A nanobody against a Saprospiraceae methylated-DNA--protein-cysteine methyltransferase

The starting design was a 121-residue nanobody (VHH) modelled against methylated-DNA--protein-cysteine methyltransferase from a Saprospiraceae bacterium. All structures and binding effects here were computed, and experiments would be needed to confirm them. Residues are numbered sequentially along each chain, not by an antibody scheme.

Target sequence: MQSPTYFDFISSPIGFWTVEANDSAITAIKYDKNKPHILINPSSITDRAKQQLIEYFDNERTTFDLPLNTSEYSSFYKAVWSAVEEIPYGKTSSYSQVAHHINNPKSVRAVGMANGKNPFPIIIPCHRVIGKDNSLTGYASGIKIKKWLLEHEGSIPVQKMLFE

Starting nanobody: QVQLVESGGGSVQAGGSLRLSCAASGVTESIRRMGWFRQAPGKQREFVAAIPRSGRYTYYADSVKGRFTITRDNAKNTMYLQMDSLKPEDTAVYYCNAKVRVDGGRPLDYWGQGTQVTVSS

Backbone model:
């Protein structure tokens, strides 16, 4: 334990979000339905991330200004997340569109896997990547969170999503 | 550091067309997404259009979809907004935006000074 990991959390309408950081960047954002049982160890970086997430959930922020540590991830994962980060607030893209954006149009399934393994949800907006059809008909914990975030951003109507 | 300069604004009658340009200079290799935002008097700045670095897909505000076309020439470091079928409600100052993220760093947003578009009825 030569370099402490900093972490803290926030409450949101859909549960709790833990922010993890090293000395220079955010290393992870993690969702918990229930209040996390952690000993907080805050830093200026975790404080900054908490403030921006609070503002996002309060409809006061649509973009993030936070350093992210991606050094441990493959070039393919970084390319996918870089493409996903370019999707504007209130807009969506398909998995196929992301695959085309990274100039690898046959990689749609691998793009879906990389999008699902995003260590920085909300900040890298993986919730803005959707299927063209019934990709939201399943009830995994991630899908309900994804639907809520899309409704929060105004990219999908609440009544239409509930009946499709 | 990136500098953005808009041009092509002006006054037109409703139904007319204008083409905005945004020229980028400085450290342009790191530019990712570029886009257009606009601000009418007394209103908040609103999203108009965006184009990723790849140029393969574009995003538009619902109010301009089908009338505006965003394009990008990475060799010239210039982005364009073709505005057709203009309406008086398109009257605003239009701002060019470029997003830069150097590996692992904080994202930086650069903004132009703005160019006025006025659409008269």
């Amino acid at each position: 334990m030569q370099s402490p990991t900093y972490f803290d959390f926030i409450s949101s309408p859909i549960g709790f979000w833990t922010v993890e950081a090293n000395d220079s960047a955010i290393t992870a954002i993690k969702y918990d339905k229930n209040k996390p049982h952690i000993l907080i160890n805050p830093s200026s970086i975790t404080d900054r991330a908490k403030q921006q997430l609070i503002e996002y959930f309060d409809n006061e922020r649509t973009t993030f200004d936070l350093p992210l540590n991606t050094s441990e991830y493959s070039s393919f994962y970084k390319a996918v997340w870089s493409a996903v980060e370019e999707i504007p607030y209130g807009k969506t893209s398909s998995y196929s569109q992301v695959a085309h954006h990274i100039n690898n149009p046959k990689s749609v399934r691998a793009v879906g896997m990389a999008n699902g393994k995003n260590p920085f949800p909300i900040i890298i907006p993986c919730h803005r990547v959707i299927g063209k059809d019934n990709s939201l008909t399943g009830y995994a914990s991630g899908i309900k969170i994804k639907k809520w975030l899309l409704e929060h951003e105004g990219s999908i109507p609440v009544q239409k999503m509930l009946f499709e | 550091q990136v500098q953005l300069v808009e041009s092509g604004g002006g006054s037109v009658q409703a139904g007319g067309s204008l083409r905005l340009s945004c020229a980028a200079s400085g450290v342009t290799e790191s530019i990712r997404r570029m886009g257009w935002f606009r601000q009418a008097p007394g209103k908040q700045r609103e999203f108009v259009a965006a184009i990723p670095r790849s140029g393969r897909y574009t995003y538009y505000a619902d109010s301009v979809k089908g009338r505006f076309t965003i394009t990008r020439d990475n060799a010239k470091n210039t982005m364009y907004l073709q505005m057709d079928s203009l309406k008086p409600e398109d009257t605003a100052v239009y701002y060019c935006n470029a997003k830069v993220r150097v590996d692992g760093g904080r994202p930086l947003d650069y903004w132009g000074q703005g160019t006025q578009v006025t659409v008269s009825s």

CDR1 lay against the target helix carrying S82 and E86. CDR2 spanned from that helix to the one bearing target Q97, H100 and H101, and joined framework residues in covering the target loop from I87 to S93. CDR3 ran along target D65 to L68 and formed salt bridges with target D65 and E85.

1. With Y57L in CDR2 and K99R in CDR3, the mutant ranked far higher than the starting design. Y57 had packed against target Q97, whereas leucine met both Q97 and H101. K99 had only grazed target E85, but the longer arginine hydrogen-bonded to the backbone of target F64. Binder R33 lost its backbone hydrogen bond to target E86. Either mutation could account for the gain, and both were carried forward.

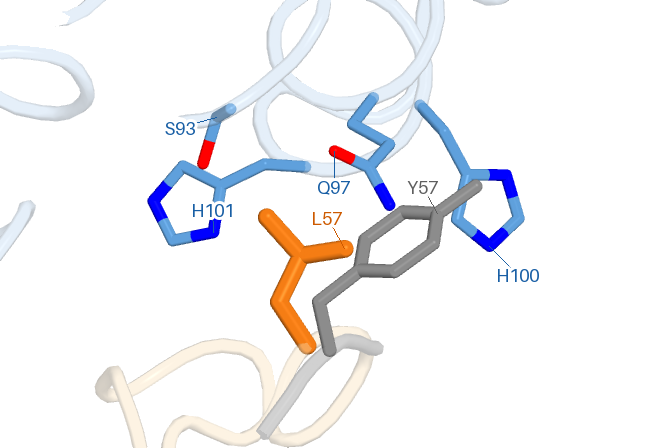
Y57L beside target S93, Q97, H100 and H101, with the old side chain in gray, the new one in orange and target residues in blue. In every panel, a dashed line is a polar contact in that particular model; the text follows the consensus of the predictions, so the two can differ.

2. R32P in CDR1, combined with G104R in CDR3, ranked far lower than the best design so far. R32 had made only marginal contact with target E86, while G104 had shared a backbone hydrogen bond with target L68. The mutant could not be placed reliably on the target. Adding proline and removing glycine both restrict a backbone, so either loop may have been distorted.

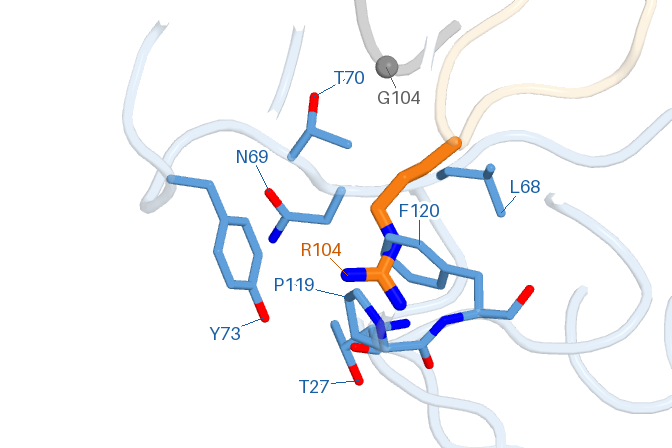
G104R overlaid on the earlier design's pose, near target L68, N69, T70 and Y73.

3. The CDR2 pair P52N and Y59T underperformed by a wide margin in silico and gave no dependable binding mode. P52 had rested on target H101. Y59 had covered target I87, P88 and K91 while hydrogen-bonding to S93. Threonine is probably too short to do the same, although its effect was not separated from that of P52N.

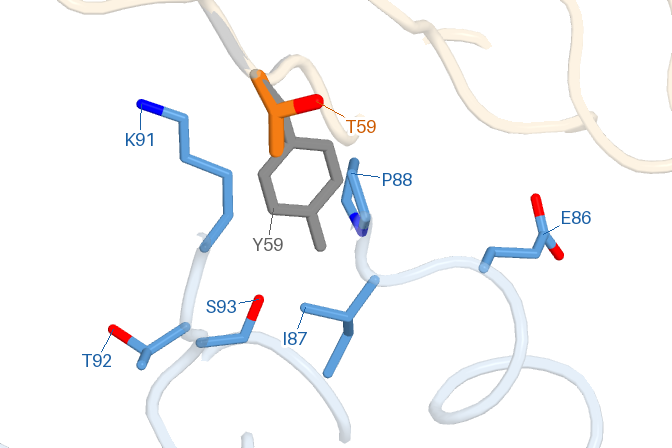
Y59T overlaid on the earlier design's pose, with target I87, P88, K91 and S93.

4. D103E in CDR3 ranked about level with the best design so far. The aspartate had no persistent partner, whereas the longer glutamate formed a hydrogen bond to target T70 and a salt bridge with target K78. Exposed polar contacts often barely repay the cost of displacing water, which may explain the absence of a gain. D103 was kept.

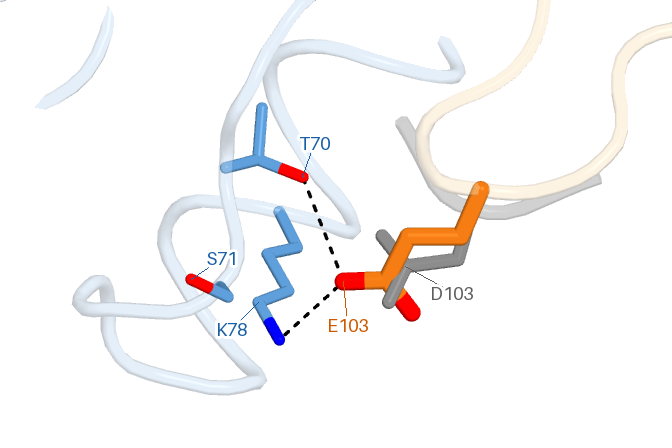
D103E with target T70, S71 and K78.

5. A mutant carrying R53I and R56Y in CDR2 and P107I in CDR3 ranked much worse. The backbone of R53 had hydrogen-bonded to target E86, R56 had lain across target H100, H101 and N103, and P107 had packed on target D65 and L66. The mutant's placement was too uncertain to show which mutation was responsible.

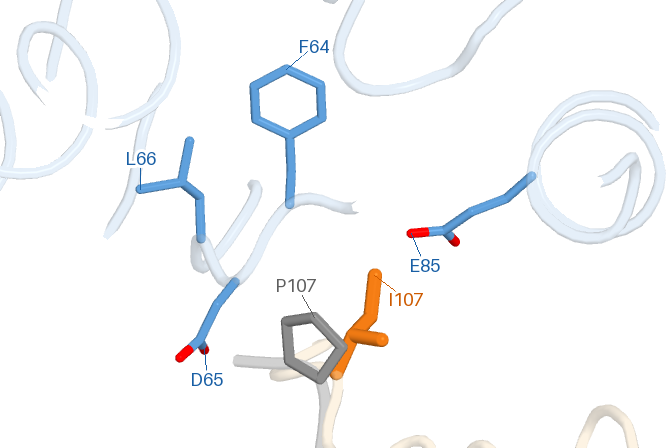
P107I overlaid on the earlier design's pose, among target F64, D65, L66 and E85.

6. Together, D103Y and G104I ranked far lower. Tyrosine, like the aspartate before it, found no lasting contact. I104 only brushed target L68 and T70, without the backbone hydrogen bond that glycine had made to L68, and binder R101 lost its hold on target L66 and L68. As with mutant 2, the loop may have needed glycine's flexibility in this background, but neither mutant isolated that position.

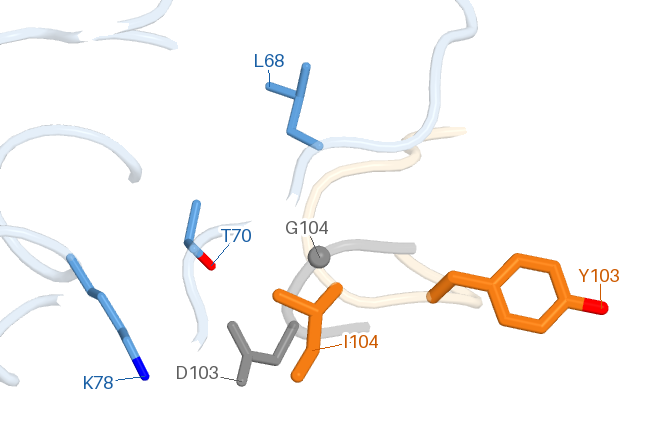
G104I and D103Y near target L68, T70 and K78.

7. R33K in CDR1 strongly underperformed in silico. Lysine preserved the charge, the packing on target E86 and the hydrogen bond to its backbone. However, binder R53 lost its own backbone hydrogen bond to E86. Arginine's broad guanidinium group may help organize CDR1 and CDR2 around this glutamate, though the contacts only partly explain so large a drop.

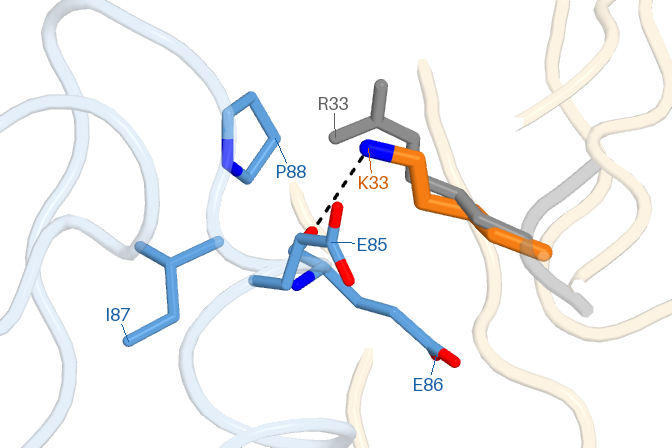
R33K with target E85, E86, I87 and P88.

8. On its own, Y59R ranked far worse than the best design so far, and no trustworthy complex emerged. Tyrosine had offered a flat ring to target I87, P88 and K91 and a hydrogen bond to S93. Flexible, charged arginine probably fitted that surface poorly and may also have been repelled by target K91.

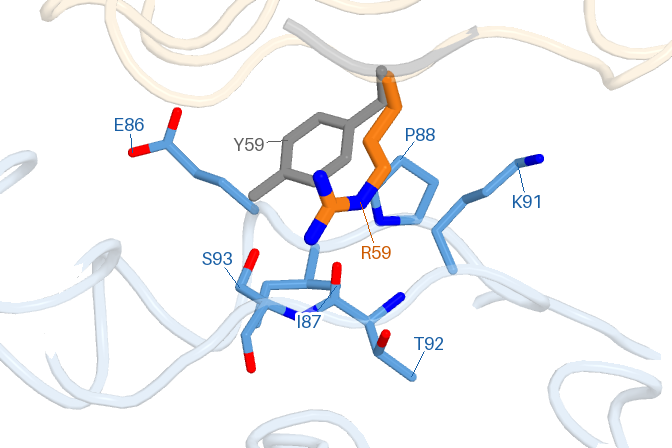
Y59R overlaid on the earlier design's pose, with target I87, P88, K91 and S93.

9. Y59E also ranked far lower and left the binding mode unresolved. Glutamate could in principle have paired with target K91, so repulsion alone could not explain the results at this position. Loss of tyrosine's ring and hydroxyl reach was the more likely cause, consistent with the threonine, arginine and glutamate mutants alike.

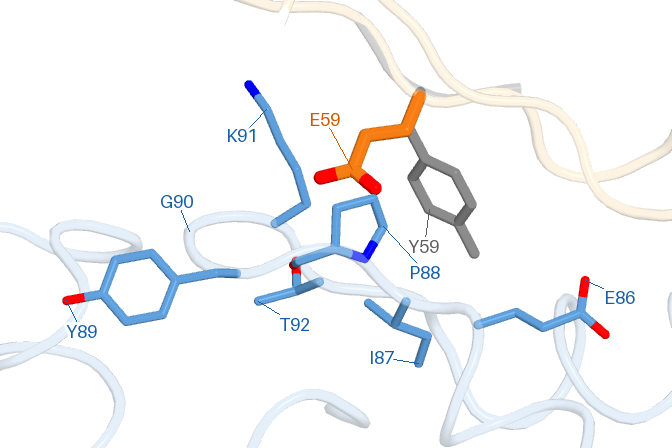
Y59E overlaid on the earlier design's pose, beside the target stretch from E86 to T92.

10. P107R outperformed the best design so far in silico. Proline had sat on target D65 and L66, whereas arginine packed against target L68 and E85 and formed a salt bridge with E85. Binder R33 regained its backbone hydrogen bond to target E86 and added packing on P88, while binder R101 and G104 lost their contacts with target L68. Reaching E85 appeared to outweigh those losses, and R107 was carried forward.

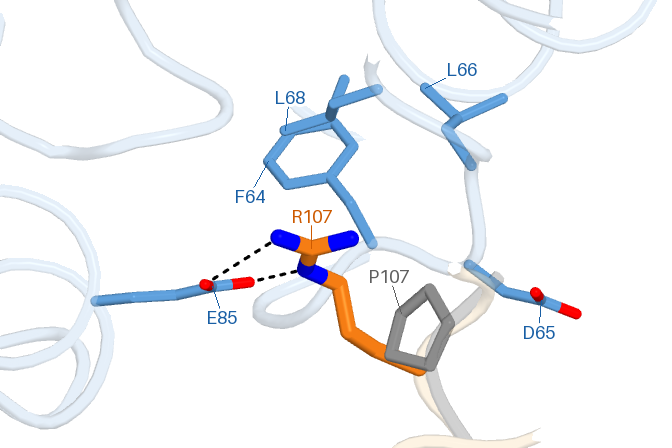
P107R among target F64, D65, L66, L68 and E85.

11. Pairing R53K with R56Q gave a mutant that ranked much lower. K53 retained the backbone hydrogen bond to target E86, but Q56 scarcely reached target H100 and gave up arginine's contacts with H101 and N103. Binder R33 again lost its backbone hydrogen bond to target E86, and binder K65 approached the like-charged target K91. The drop could not be assigned to either mutation alone.

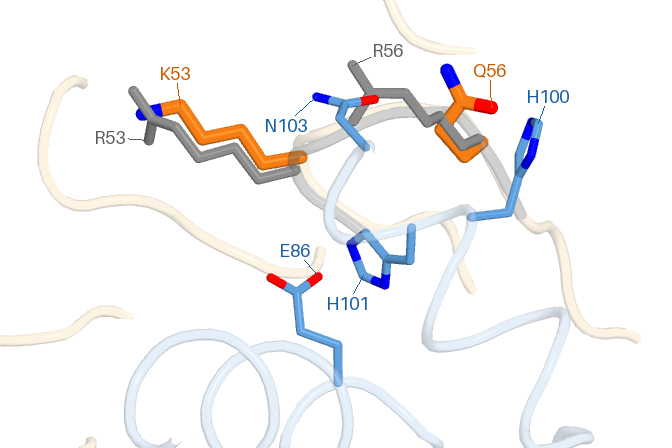
R56Q and R53K with target E86, H100, H101 and N103.

12. R32S, P52Y and R106T together underperformed severely in silico, with no credible placement on the target. In the best design so far, R32 hydrogen-bonded to target S82, and R32 and R106 formed salt bridges with target E86 and D65, respectively. Short, neutral replacements could not supply those charge pairs. Tyrosine may also have been too large for the space P52 occupied between target E86 and H101.

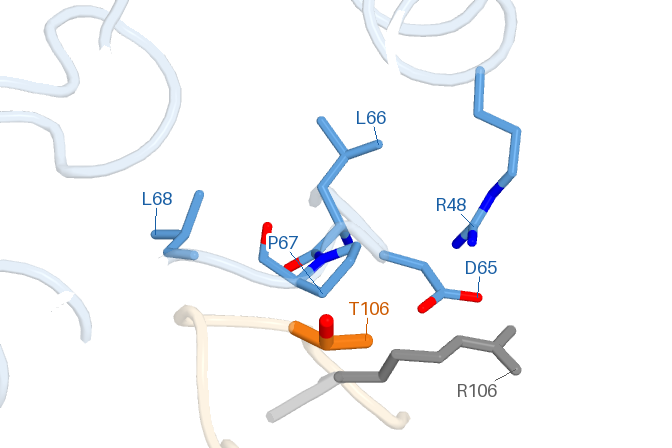
R106T overlaid on the earlier design's pose, near target R48, D65, L66 and P67.

13. The combination of P52V, G105E and R107M ranked higher than the best design so far. Valine preserved proline's packing on target E86 and H101, and E105 settled against target P67, which glycine had hardly met. M107 still packed on target E85, without the salt bridge, suggesting that reach mattered more than charge there. Binder R32 and R106 gained packing on target E86 and L66, respectively, while binder D62 lost its salt bridge with target K91. All three mutations were carried forward, their individual effects unresolved.

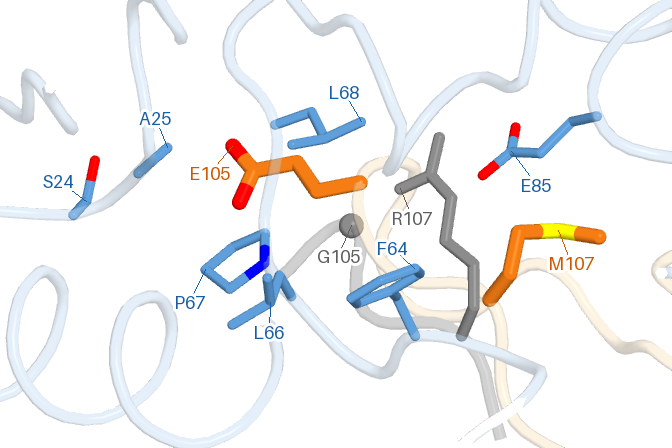
R107M and G105E with target F64, L66, P67, L68 and E85.

14. R56S left the ranking essentially unchanged. Serine made only faint contact with target H101, where arginine had spanned H100, H101 and N103. Binder R32 lost its hydrogen bond to target S82, while binder E105 gained a backbone hydrogen bond with target L68. R56 was retained, but its contacts seemed dispensable in this background, which cautioned against blaming position 56 alone for mutants 5 and 11.

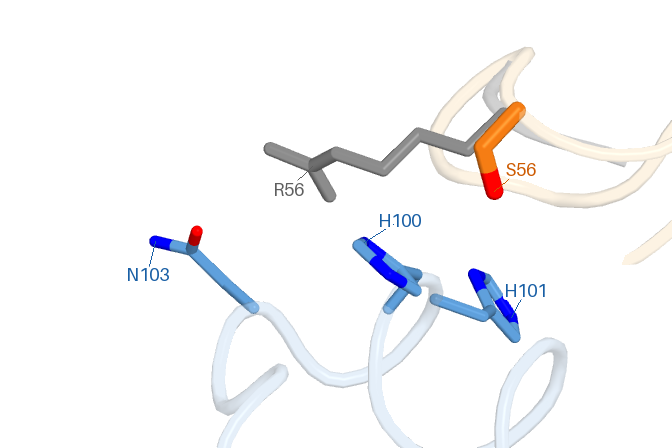
R56S beside target H100, H101 and N103.

15. S54L in CDR2 ranked far worse. Serine had hydrogen-bonded to target H101, which leucine merely skimmed. Binder R33 and R53 also lost their backbone hydrogen bonds to target E86, and R33 stopped packing against it. The small polar residue probably held CDR2 in a position that supported the neighbouring contacts.

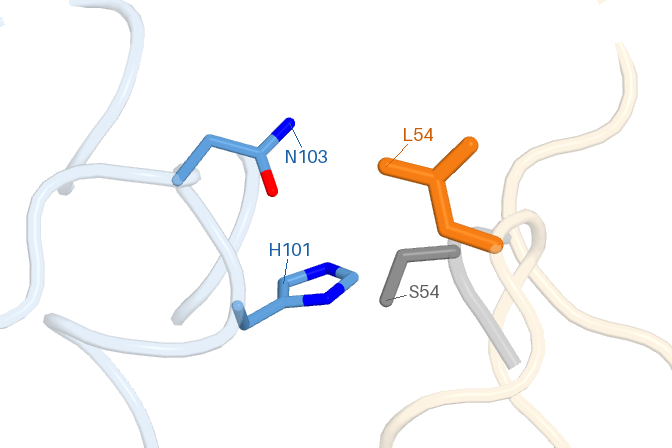
S54L next to target H101 and N103.

16. With A50Y and L57I, the mutant ranked far below the best design so far and could not be positioned with confidence. A50 had sat just within reach of target P88, and L57 had packed on target Q97 and H101. Tyrosine may have crowded the interface, or isoleucine's earlier branch point may have spoiled the fit.

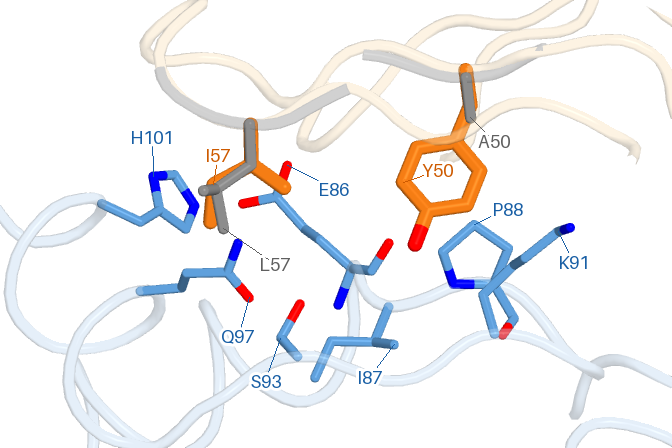
L57I and A50Y overlaid on the earlier design's pose, with target P88, K91, Q97 and H101.

Mutant 13 was the best design overall. It ranked far higher than the start, had a confidently predicted interface, and differed from the starting sequence by P52V, Y57L, K99R, G105E and P107M.

Final nanobody: QVQLVESGGGSVQAGGSLRLSCAASGVTESIRRMGWFRQAPGKQREFVAAIVRSGRLTYYADSVKGRFTITRDNAKNTMYLQMDSLKPEDTAVYYCNARVRVDGERMLDYWGQGTQVTVSS

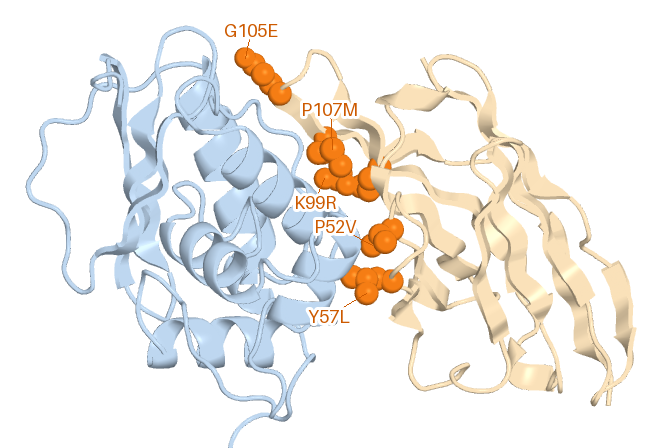
The whole final complex, with the target in pale blue, the binder in pale orange and side chains that differ from the start as orange spheres.

The predictions favored a binder anchored around target E86 and H101 and on the target loop from I87 to S93. Single mutations gave the clearest evidence, supporting arginine at binder position 33 against E86, serine at 54 to hydrogen-bond with H101, and tyrosine at 59 over the loop. A long side chain at 107 reaching target E85 was also favored, apparently with no need for a charge. Evidence from combined mutations was less direct, but supported compact nonpolar residues at 52 and 57, arginine at 99 reaching the target F64 backbone, glutamate at 105 beside target P67, and retention of the arginines at 32 and 106 that face target acids.

The predictions disfavored lysine at binder position 33, leucine at 54 and either charge at 59. Bulky residues at 50, 52 and 104 appeared only in poorly ranked combinations and warrant caution. Extra contacts at the edge of the site, such as those of binder E103 or R56, brought little predicted benefit.